# Side-chain substitutions in a nanobody against a STAS domain-containing protein

A binder for this helical face of a STAS domain-containing protein has to satisfy several kinds of chemistry at once. Leucine, valine and phenylalanine side chains offer surface to bury, but they lie among aspartates, threonines and an arginine, which are costly to take out of water unless they find polar partners. The binder here is a nanobody of 123 residues. All structures and binding outcomes described are computational predictions, not measurements.

Target sequence: MTADAGLPILRLGDILISGLLSDLDDTTALRFTDELTTRISDESIRGVILDISRLEIIDSFVARVLMQLAATGRLLGARMIVAGMRPAVAITLSELGLRLTGVQTALNAEQAMELLGWRRPAEAAEEAPHAS

Starting nanobody: QVQLQESGGGLVQPGGSLRLSCAASGDILYIFMSGWYRQAPGHQRELVAVKLSERFAKYTESVKGRFTISRDNARKMVYLQMNSLKPEDTAVYYCNANVLYRRDGKSGLDDYWGQGTQVTVSS

This is the structural model for those sequences.
């Protein structure tokens, strides 16, 4: 059953990357919110990227899930970045009167990683002394 | 429709204890982030405690070590255990909860507030 393959959370160092789907149901939202909250706390996460580039439209339920995740991350001390927000989604959030308080936005996940100061492994290796 | 109702407030002597309860009613699937706020006369409502998940809670500094927030999603309840009460804890205490619910076959998620319960700690 592919419904349980919903929203994986990828860890890169102390950053978590995940996303939201347009067909988010209450069971998936419950599991995802609980898992993300637990991992931010347990893994000493400093930044979370929520890639919403696959959301073409947003209803009030998905918007409220997004707001809940942002609030949770902020209270746990993690920087929350929403990446890939489409114009239609931004308009709908404004029309619903919803604000992502304390959340940065980015054009895509790569820009979000740069905002969090992530360096690619090849860039990090250049700082290591040469050993022979 | 979702409603939150506090109970357990009252008059207590300094050093005493109270347990506040918040019952959530309606067609509720889950309570996510939940908390207790308080407001003394002439002051803004302030956060007292928030339960972020099954394992994690945060407290305002003045209540750390004395207050414990908990929740029971099976019974749709949120609690605040208040020990070693001080006169400065006197306030109206409000329950706040982020509630996943079902209405007309559709799922929703929203914040709700209770009506408040008075806690008075008098010397």
């Amino acid at each position: 059953m592919t419904a349980d393959a919903g929203l994986p959370i990828l860890r890169l160092g102390d950053i978590l990357i995940s996303g939201l789907l347009s067909d988010l149901d209450d069971t998936t939202a419950l599991r995802f919110t609980d898992e993300l909250t637990t991992r931010i706390s347990d893994e000493s996460i400093r930044g979370v990227i929520l890639d919403i580039s696959r959301l073409e439209i947003i209803d009030s339920f998905v918007a409220r899930v997004l707001m809940q995740l942002a609030a949770t991350g902020r209270l746990l001390g993690a920087r929350m970045i929403v990446a890939g927000m489409r114009p239609a989604v931004a308009i709908t959030l404004s029309e619903l009167g919803l604000r992502l308080t304390g959340v940065q936005t980015a054009l895509n996940a790569e820009q979000a990683m740069e905002l969090l100061g992530w360096r690619r492994p090849a860039e990090a290796a250049e700082e290591a002394p040469h050993a022979s | 429709q979702v409603q939150l109702q506090e109970s357990g407030g009252g008059l207590v002597q300094p050093g005493g204890s109270l347990r506040l309860s918040c019952a959530a009613s309606g067609d509720i699937l889950y309570i996510f982030m939940s908390g207790w706020y308080r407001q003394a006369p002439g002051h803004q409502r302030e956060l007292v405690a928030v339960k972020l998940s099954e394992r994690f809670a945060k407290y305002t500094e003045s209540v750390k070590g004395r207050f414990t927030i908990s929740r029971d999603n099976a019974r749709k309840m949120v609690y605040l255990q208040m020990n070693s009460l001080k006169p400065e804890d006197t306030a109206v205490y409000y329950c706040n909860a982020n509630v996943l619910y079902r209405r007309d076959g559709k799922s929703g998620l929203d914040d709700y507030w209770g009506q408040g319960t008075q806690v008075t700690v008098s010397s």

Residues are numbered sequentially along each chain, without an antibody numbering scheme. In the starting model, CDR1 lies against the target's Asp26, Leu30, Thr33 and Leu75. CDR2 spans the target from Thr37 to Asp42 and reaches Leu75 and Leu76, while CDR3 meets Asp26, Phe61, Arg64, Val65 and Gln68. Each design is built on, and compared with, the running best, initially the starting nanobody.

## S53N

Swap in S53N and the nanobody is predicted to be a stronger binder. Ser53 in CDR2 simply rests against the target's Thr37, whereas asparagine forms hydrogen bonds with the target's Asp34 and Thr38. Its amide reaches farther than a serine hydroxyl and can both donate and accept, which plausibly suits this polar stretch of helix. The design becomes the running best.

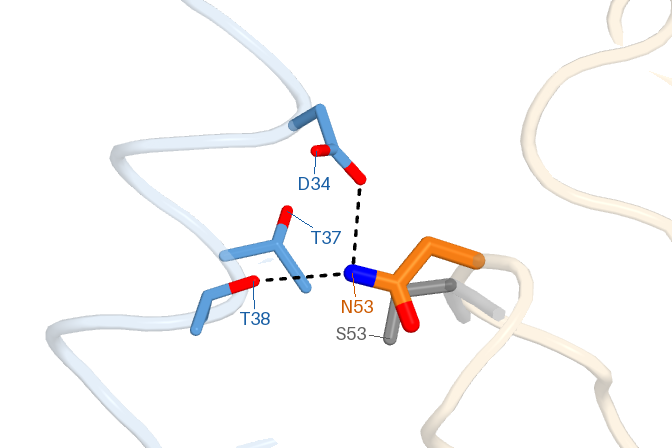
S53N, with the old side chain in gray, the new one in orange, and the target's Asp34, Thr37 and Thr38 in blue. The close-ups each come from a single predicted structure, whose polar contacts are dashed; some don't hold up in repeat predictions, and the text doesn't count them.

## F56W

For F56W, the predicted effect on binding is strongly unfavorable. Phe56 in CDR2 lies against the target's Thr38 and Ser41, but with tryptophan the complex cannot be modelled reliably. The larger indole may be hard to accommodate beside these small polar residues. Phe56 stays.

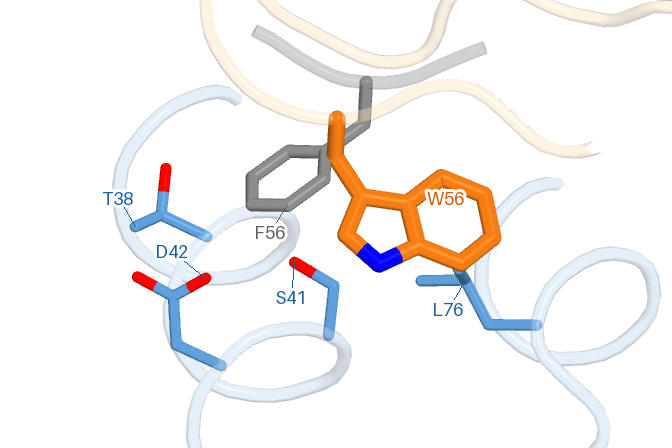
F56W with the target's Thr38, Ser41, Asp42 and Leu76.

## N53T/L109T

If N53T/L109T is applied, predicted binding falls sharply. No dependable binding mode emerges, so only the former contacts are known: the nanobody's Asn53 bonds to the target's Asp34 and Thr38, and Leu109 in CDR3 fits against Phe61, Arg64 and Val65. Threonine could be too short for the first role and too small and polar for the second, but the two effects cannot be separated. Neither substitution is kept.

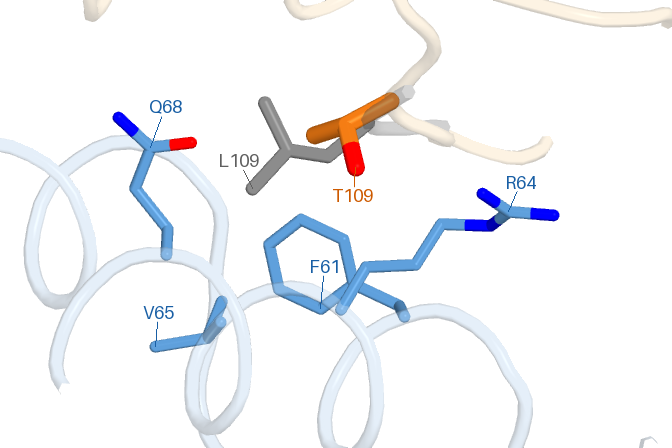
L109T with the target's Phe61, Arg64, Val65 and Gln68.

## L52Y/R102Q

With L52Y/R102Q swapped in, the nanobody ends up a far weaker binder in the prediction. Leu52 in CDR2 makes hydrophobic contact with the target's Leu75 and Leu76, and Arg102 in CDR3 forms a salt bridge with the target's Asp26. The new complex is too uncertain to interpret. A bulky phenol might crowd the leucines, and neutral glutamine cannot supply the charge, so either could be responsible. The running best is unchanged.

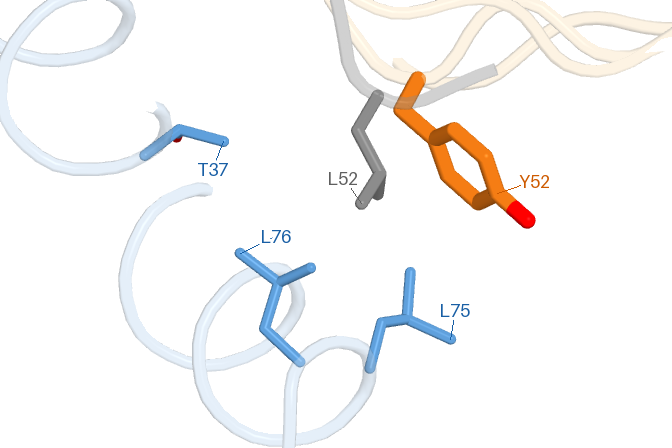
L52Y with the target's Thr37, Leu75 and Leu76.

## F56A/L100I

The effect of F56A/L100I on predicted binding is favorable. Where the nanobody's Phe56 covers the target's Thr38 and Ser41, alanine only grazes Thr37 and Ser41. In CDR3, Ile100 retains the contact that Leu100 makes with the target's Asp26 but loses Phe61. Meanwhile the nanobody's Asn53 gains a hydrogen bond to the backbone of the target's Asp34. Removing the ring may let CDR2 settle closer, although neither substitution can be credited alone. Both are carried forward.

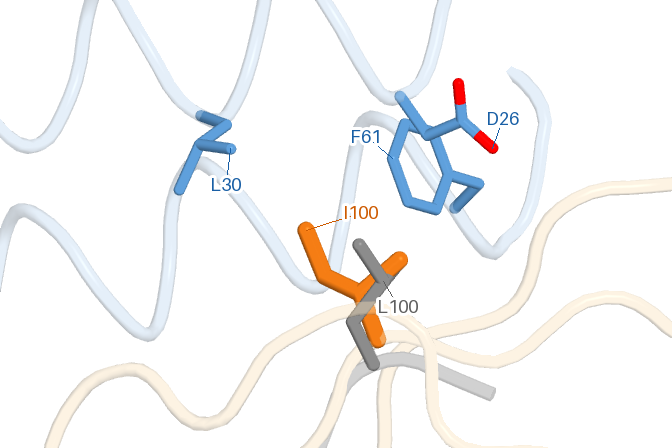
L100I with the target's Asp26, Leu30 and Phe61.

## M33I/K58W

If M33I/K58W is introduced, binding is expected to stay about level. Met33 in CDR1 touches the target's Gln68 and Leu75, while the shorter isoleucine reaches only Gln68. In CDR2, Trp58 lies firmly against Leu75, which Lys58 merely skims. The nanobody's Leu52 exchanges Leu75 for Thr72, and its Phe32 picks up Gln68. These gains and losses may offset one another, and the pair is not adopted.

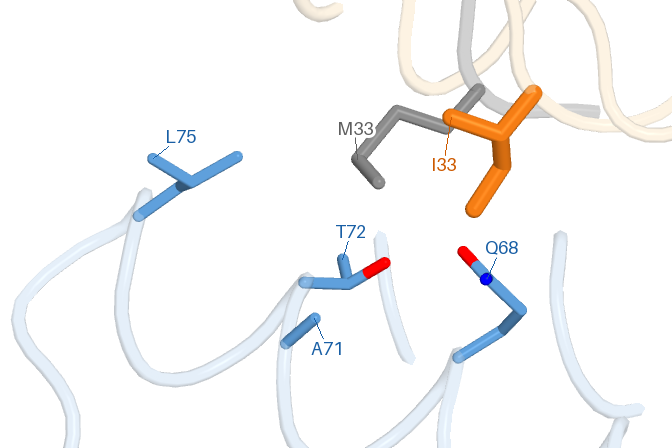
M33I with the target's Gln68, Ala71, Thr72 and Leu75.

## L29Y/D110V

Swapping in L29Y/D110V yields a much weaker predicted binder. Leu29 in CDR1 rests on the target's Asp26, whereas tyrosine only brushes Leu30. Asp110 in CDR3 forms a salt bridge with the target's Arg64, and valine finds no lasting partner. The nanobody's Phe32 gains Gln68, but Val50 and Leu52 lose Leu75, and Ser107 no longer nestles against Asp26. The missing charge pair is a plausible cause, though the tyrosine may contribute. Both substitutions are dropped.

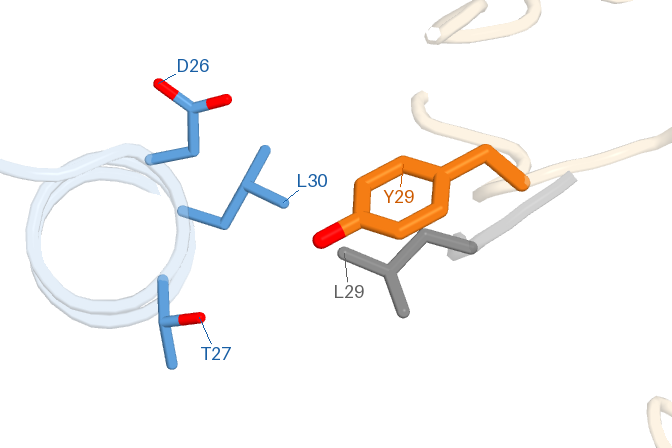
L29Y with the target's Asp26, Thr27 and Leu30.

## A56G

For A56G, the computed effect is markedly unfavorable, and the nanobody can no longer be placed with confidence. Its Ala56 makes only marginal contact with the target's Thr37 and Ser41, too little to explain so large a loss. Since phenylalanine and alanine both support a modelled complex, glycine may leave CDR2 too flexible. Ala56 is retained.

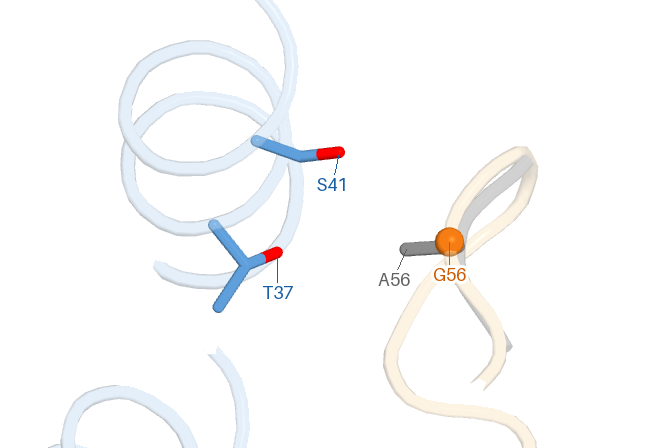
A56G with the target's Thr37 and Ser41.

## S107G

If S107G is made, expected binding drops steeply. Ser107 in CDR3 sits against the target's Asp26 and Phe61 and forms a hydrogen bond with Asp26. With glycine, no trustworthy arrangement of the complex is found. The substitution removes the whole side chain and frees the backbone, so lost contact or a looser loop could be to blame. Ser107 stays.

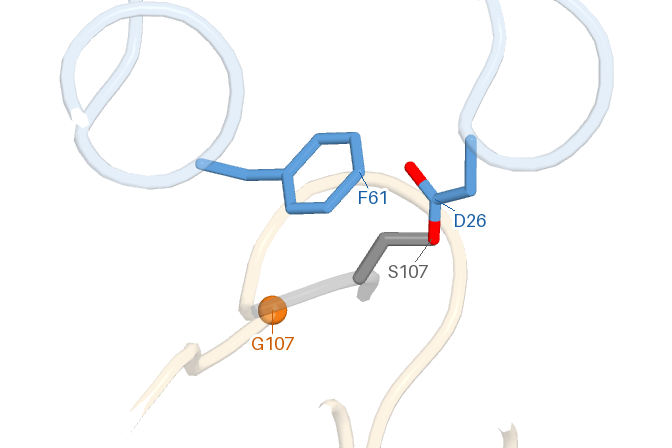
S107G with the target's Asp26 and Phe61.

## F32L

Swap in F32L and the model gives a stronger binder. Phe32 in CDR1 contacts the target's Leu30 and Thr33, while leucine keeps only Leu30. The contacts alone do not account for the gain, but an aliphatic side chain may fit this helical surface more easily than a rigid ring. This design becomes the running best.

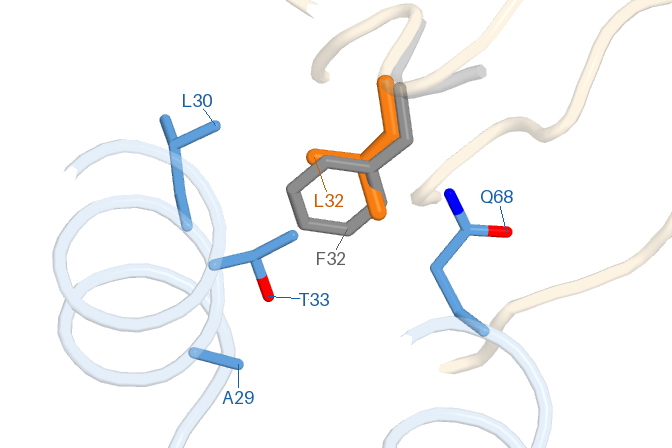
F32L with the target's Ala29, Leu30, Thr33 and Gln68.

## D111N

The predicted effect of D111N is neutral. Neither aspartate nor asparagine at this CDR3 position engages the target consistently, which suggests that the charge matters little. Elsewhere, contact with the target's Gln68 is gained by the nanobody's Leu32 and lost by Asn98, while Met33 picks up Ala71 and Thr72. The substitution is not kept.

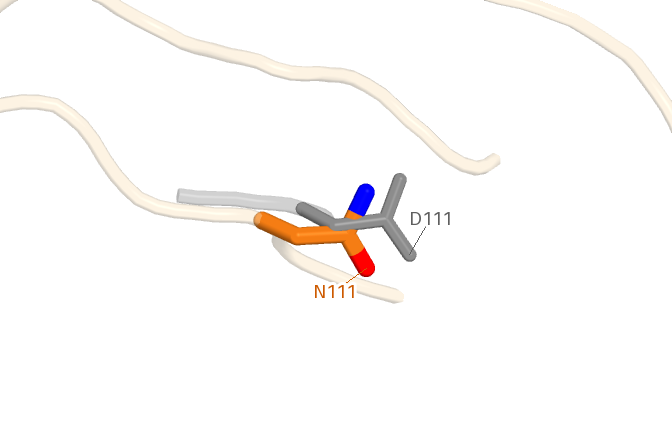
D111N, with no target residue near enough to be drawn.

## L32M

If L32M is applied, modelled binding stays flat. Like Leu32, methionine touches the target's Leu30, and it also reaches Thr33, while the nanobody's Met33 adds Thr72. Phenylalanine reaches Thr33 too, so that contact seems to matter less than having a nonaromatic hydrophobic residue here. Leu32 remains.

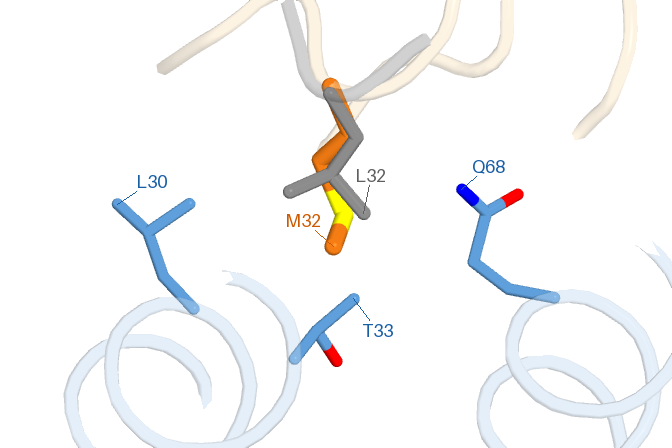
L32M with the target's Leu30, Thr33 and Gln68.

## G108L

With G108L swapped in, the nanobody is predicted to bind much like the running best. Gly108 in CDR3 lies at the fringe of the target's Phe61, and leucine makes only glancing contact with Ser60 and Phe61. The nanobody's Met33 gains Ala71 and Thr72, while Asn98 loses Gln68. The added side chain apparently buries little surface and is not carried forward.

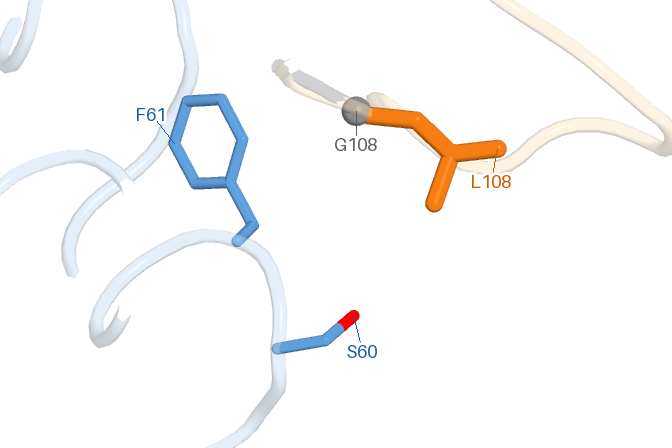
G108L with the target's Ser60 and Phe61.

## S107N

For S107N, the computed effect on binding is neutral. Asparagine still lies against the target's Asp26 and Phe61 but lacks the hydrogen bond that the nanobody's Ser107 makes to Asp26. That bond therefore appears dispensable, and the result with glycine more probably reflects an unfilled space or a looser backbone. The running best keeps serine.

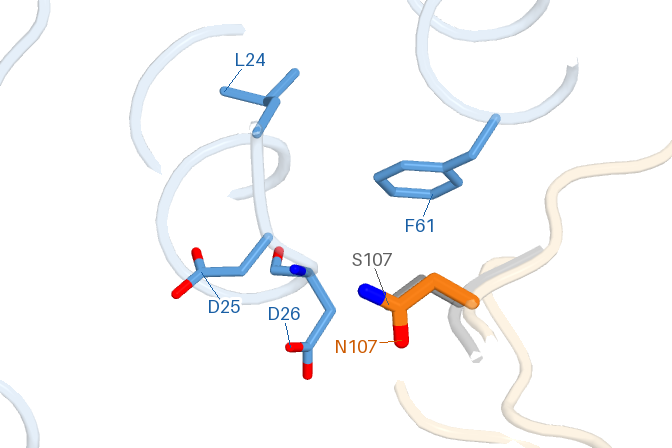
S107N with the target's Leu24, Asp25, Asp26 and Phe61.

## L29F/M33V

If L29F/M33V is applied, predicted binding goes up. In CDR1, Phe29 rests on the target's Asp26 just as Leu29 does, and Val33 keeps the contact of Met33 with Gln68 while giving up Leu75. The nanobody's Leu32 gains the target's Thr33, and Leu52 gains Thr72. The loops may be seating more snugly, but the contribution of each substitution is unresolved. Both enter the running best.

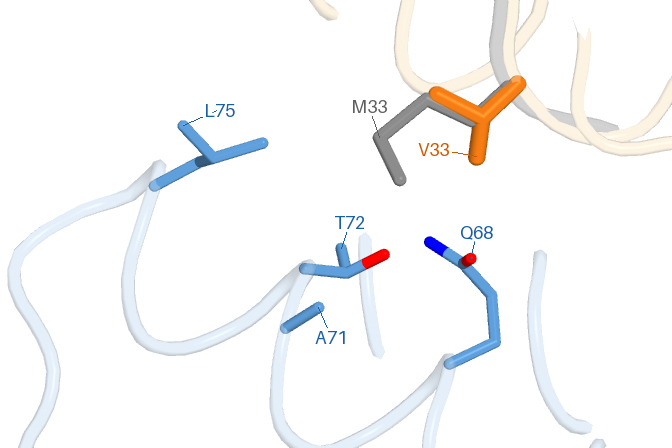
M33V with the target's Gln68, Ala71, Thr72 and Leu75.

## I28V/G108Y

Swap in I28V/G108Y and expected binding is about that of the running best. Neither isoleucine nor valine at position 28 in CDR1 has a persistent target contact. The nanobody's Tyr108, like glycine, only skirts the target's Phe61, and its Leu32 loses Thr33. Both substituted positions seem peripheral, and the pair is not retained.

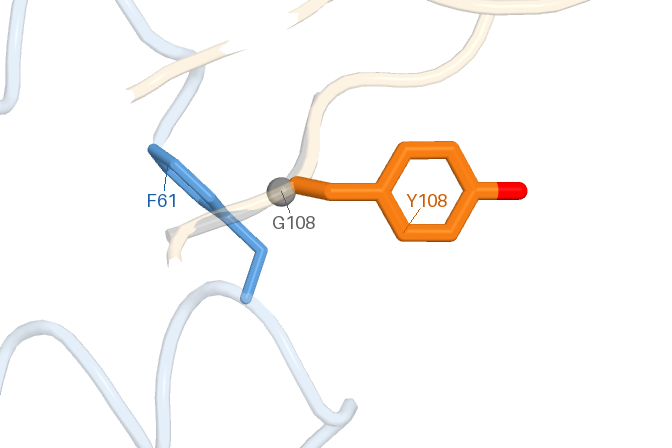
I28V/G108Y, showing G108Y with the target's Phe61.

## The final design and what the target favors

The best design overall carries L29F/F32L/M33V/S53N/F56A/L100I. It is predicted to bind far better than the starting nanobody, and its interface is modelled with confidence.

Final nanobody: QVQLQESGGGLVQPGGSLRLSCAASGDIFYILVSGWYRQAPGHQRELVAVKLNERAAKYTESVKGRFTISRDNARKMVYLQMNSLKPEDTAVYYCNANVIYRRDGKSGLDDYWGQGTQVTVSS

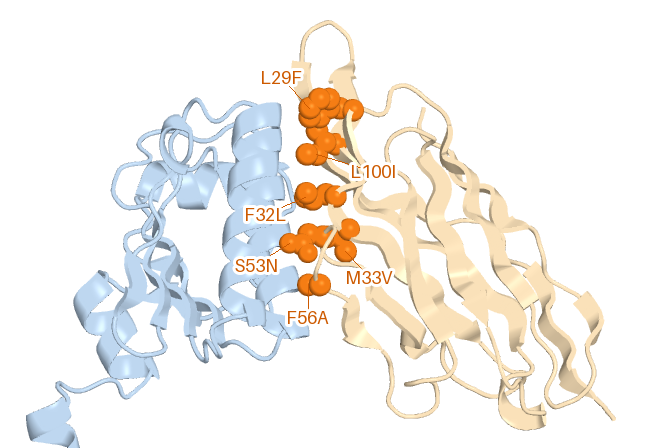
The final complex, with the target in pale blue, the nanobody in pale orange, and side chains that differ from the start as orange spheres.

The predictions favor a nanobody that pairs the target's charges, with Arg102 against Asp26, Arg55 against Asp42 and Asp110 against Arg64, although none of these is tested alone. At the target's polar Asp34 and Thr38, they favor the hydrogen-bonding amide of Asn53. The nanobody's Asn98 similarly bonds to the target's Gln68.

Aliphatic side chains suit the hydrophobic patches. The nanobody's Val50 and Leu52 cover the target's Leu75, with Leu52 extending to Thr72 and Leu76, and Leu109 covers Phe61 and Val65. Position 32, beside the target's Leu30 and Thr33, prefers leucine or methionine to phenylalanine. Phe29 over the target's Asp26 and Val33 against Gln68 are favored as a pair, as are the nanobody's Ala56 and Ile100. Position 107 accepts serine or asparagine against the target's Asp26 and Phe61.

The predictions argue against glycine at nanobody positions 56 and 107, tryptophan at 56, and the combinations N53T/L109T, L52Y/R102Q and L29Y/D110V, each of which replaces a hydrogen-bonding or salt-bridging residue together with a leucine. The substitutions tried at the peripheral positions 28, 108 and 111 offer no predicted gain.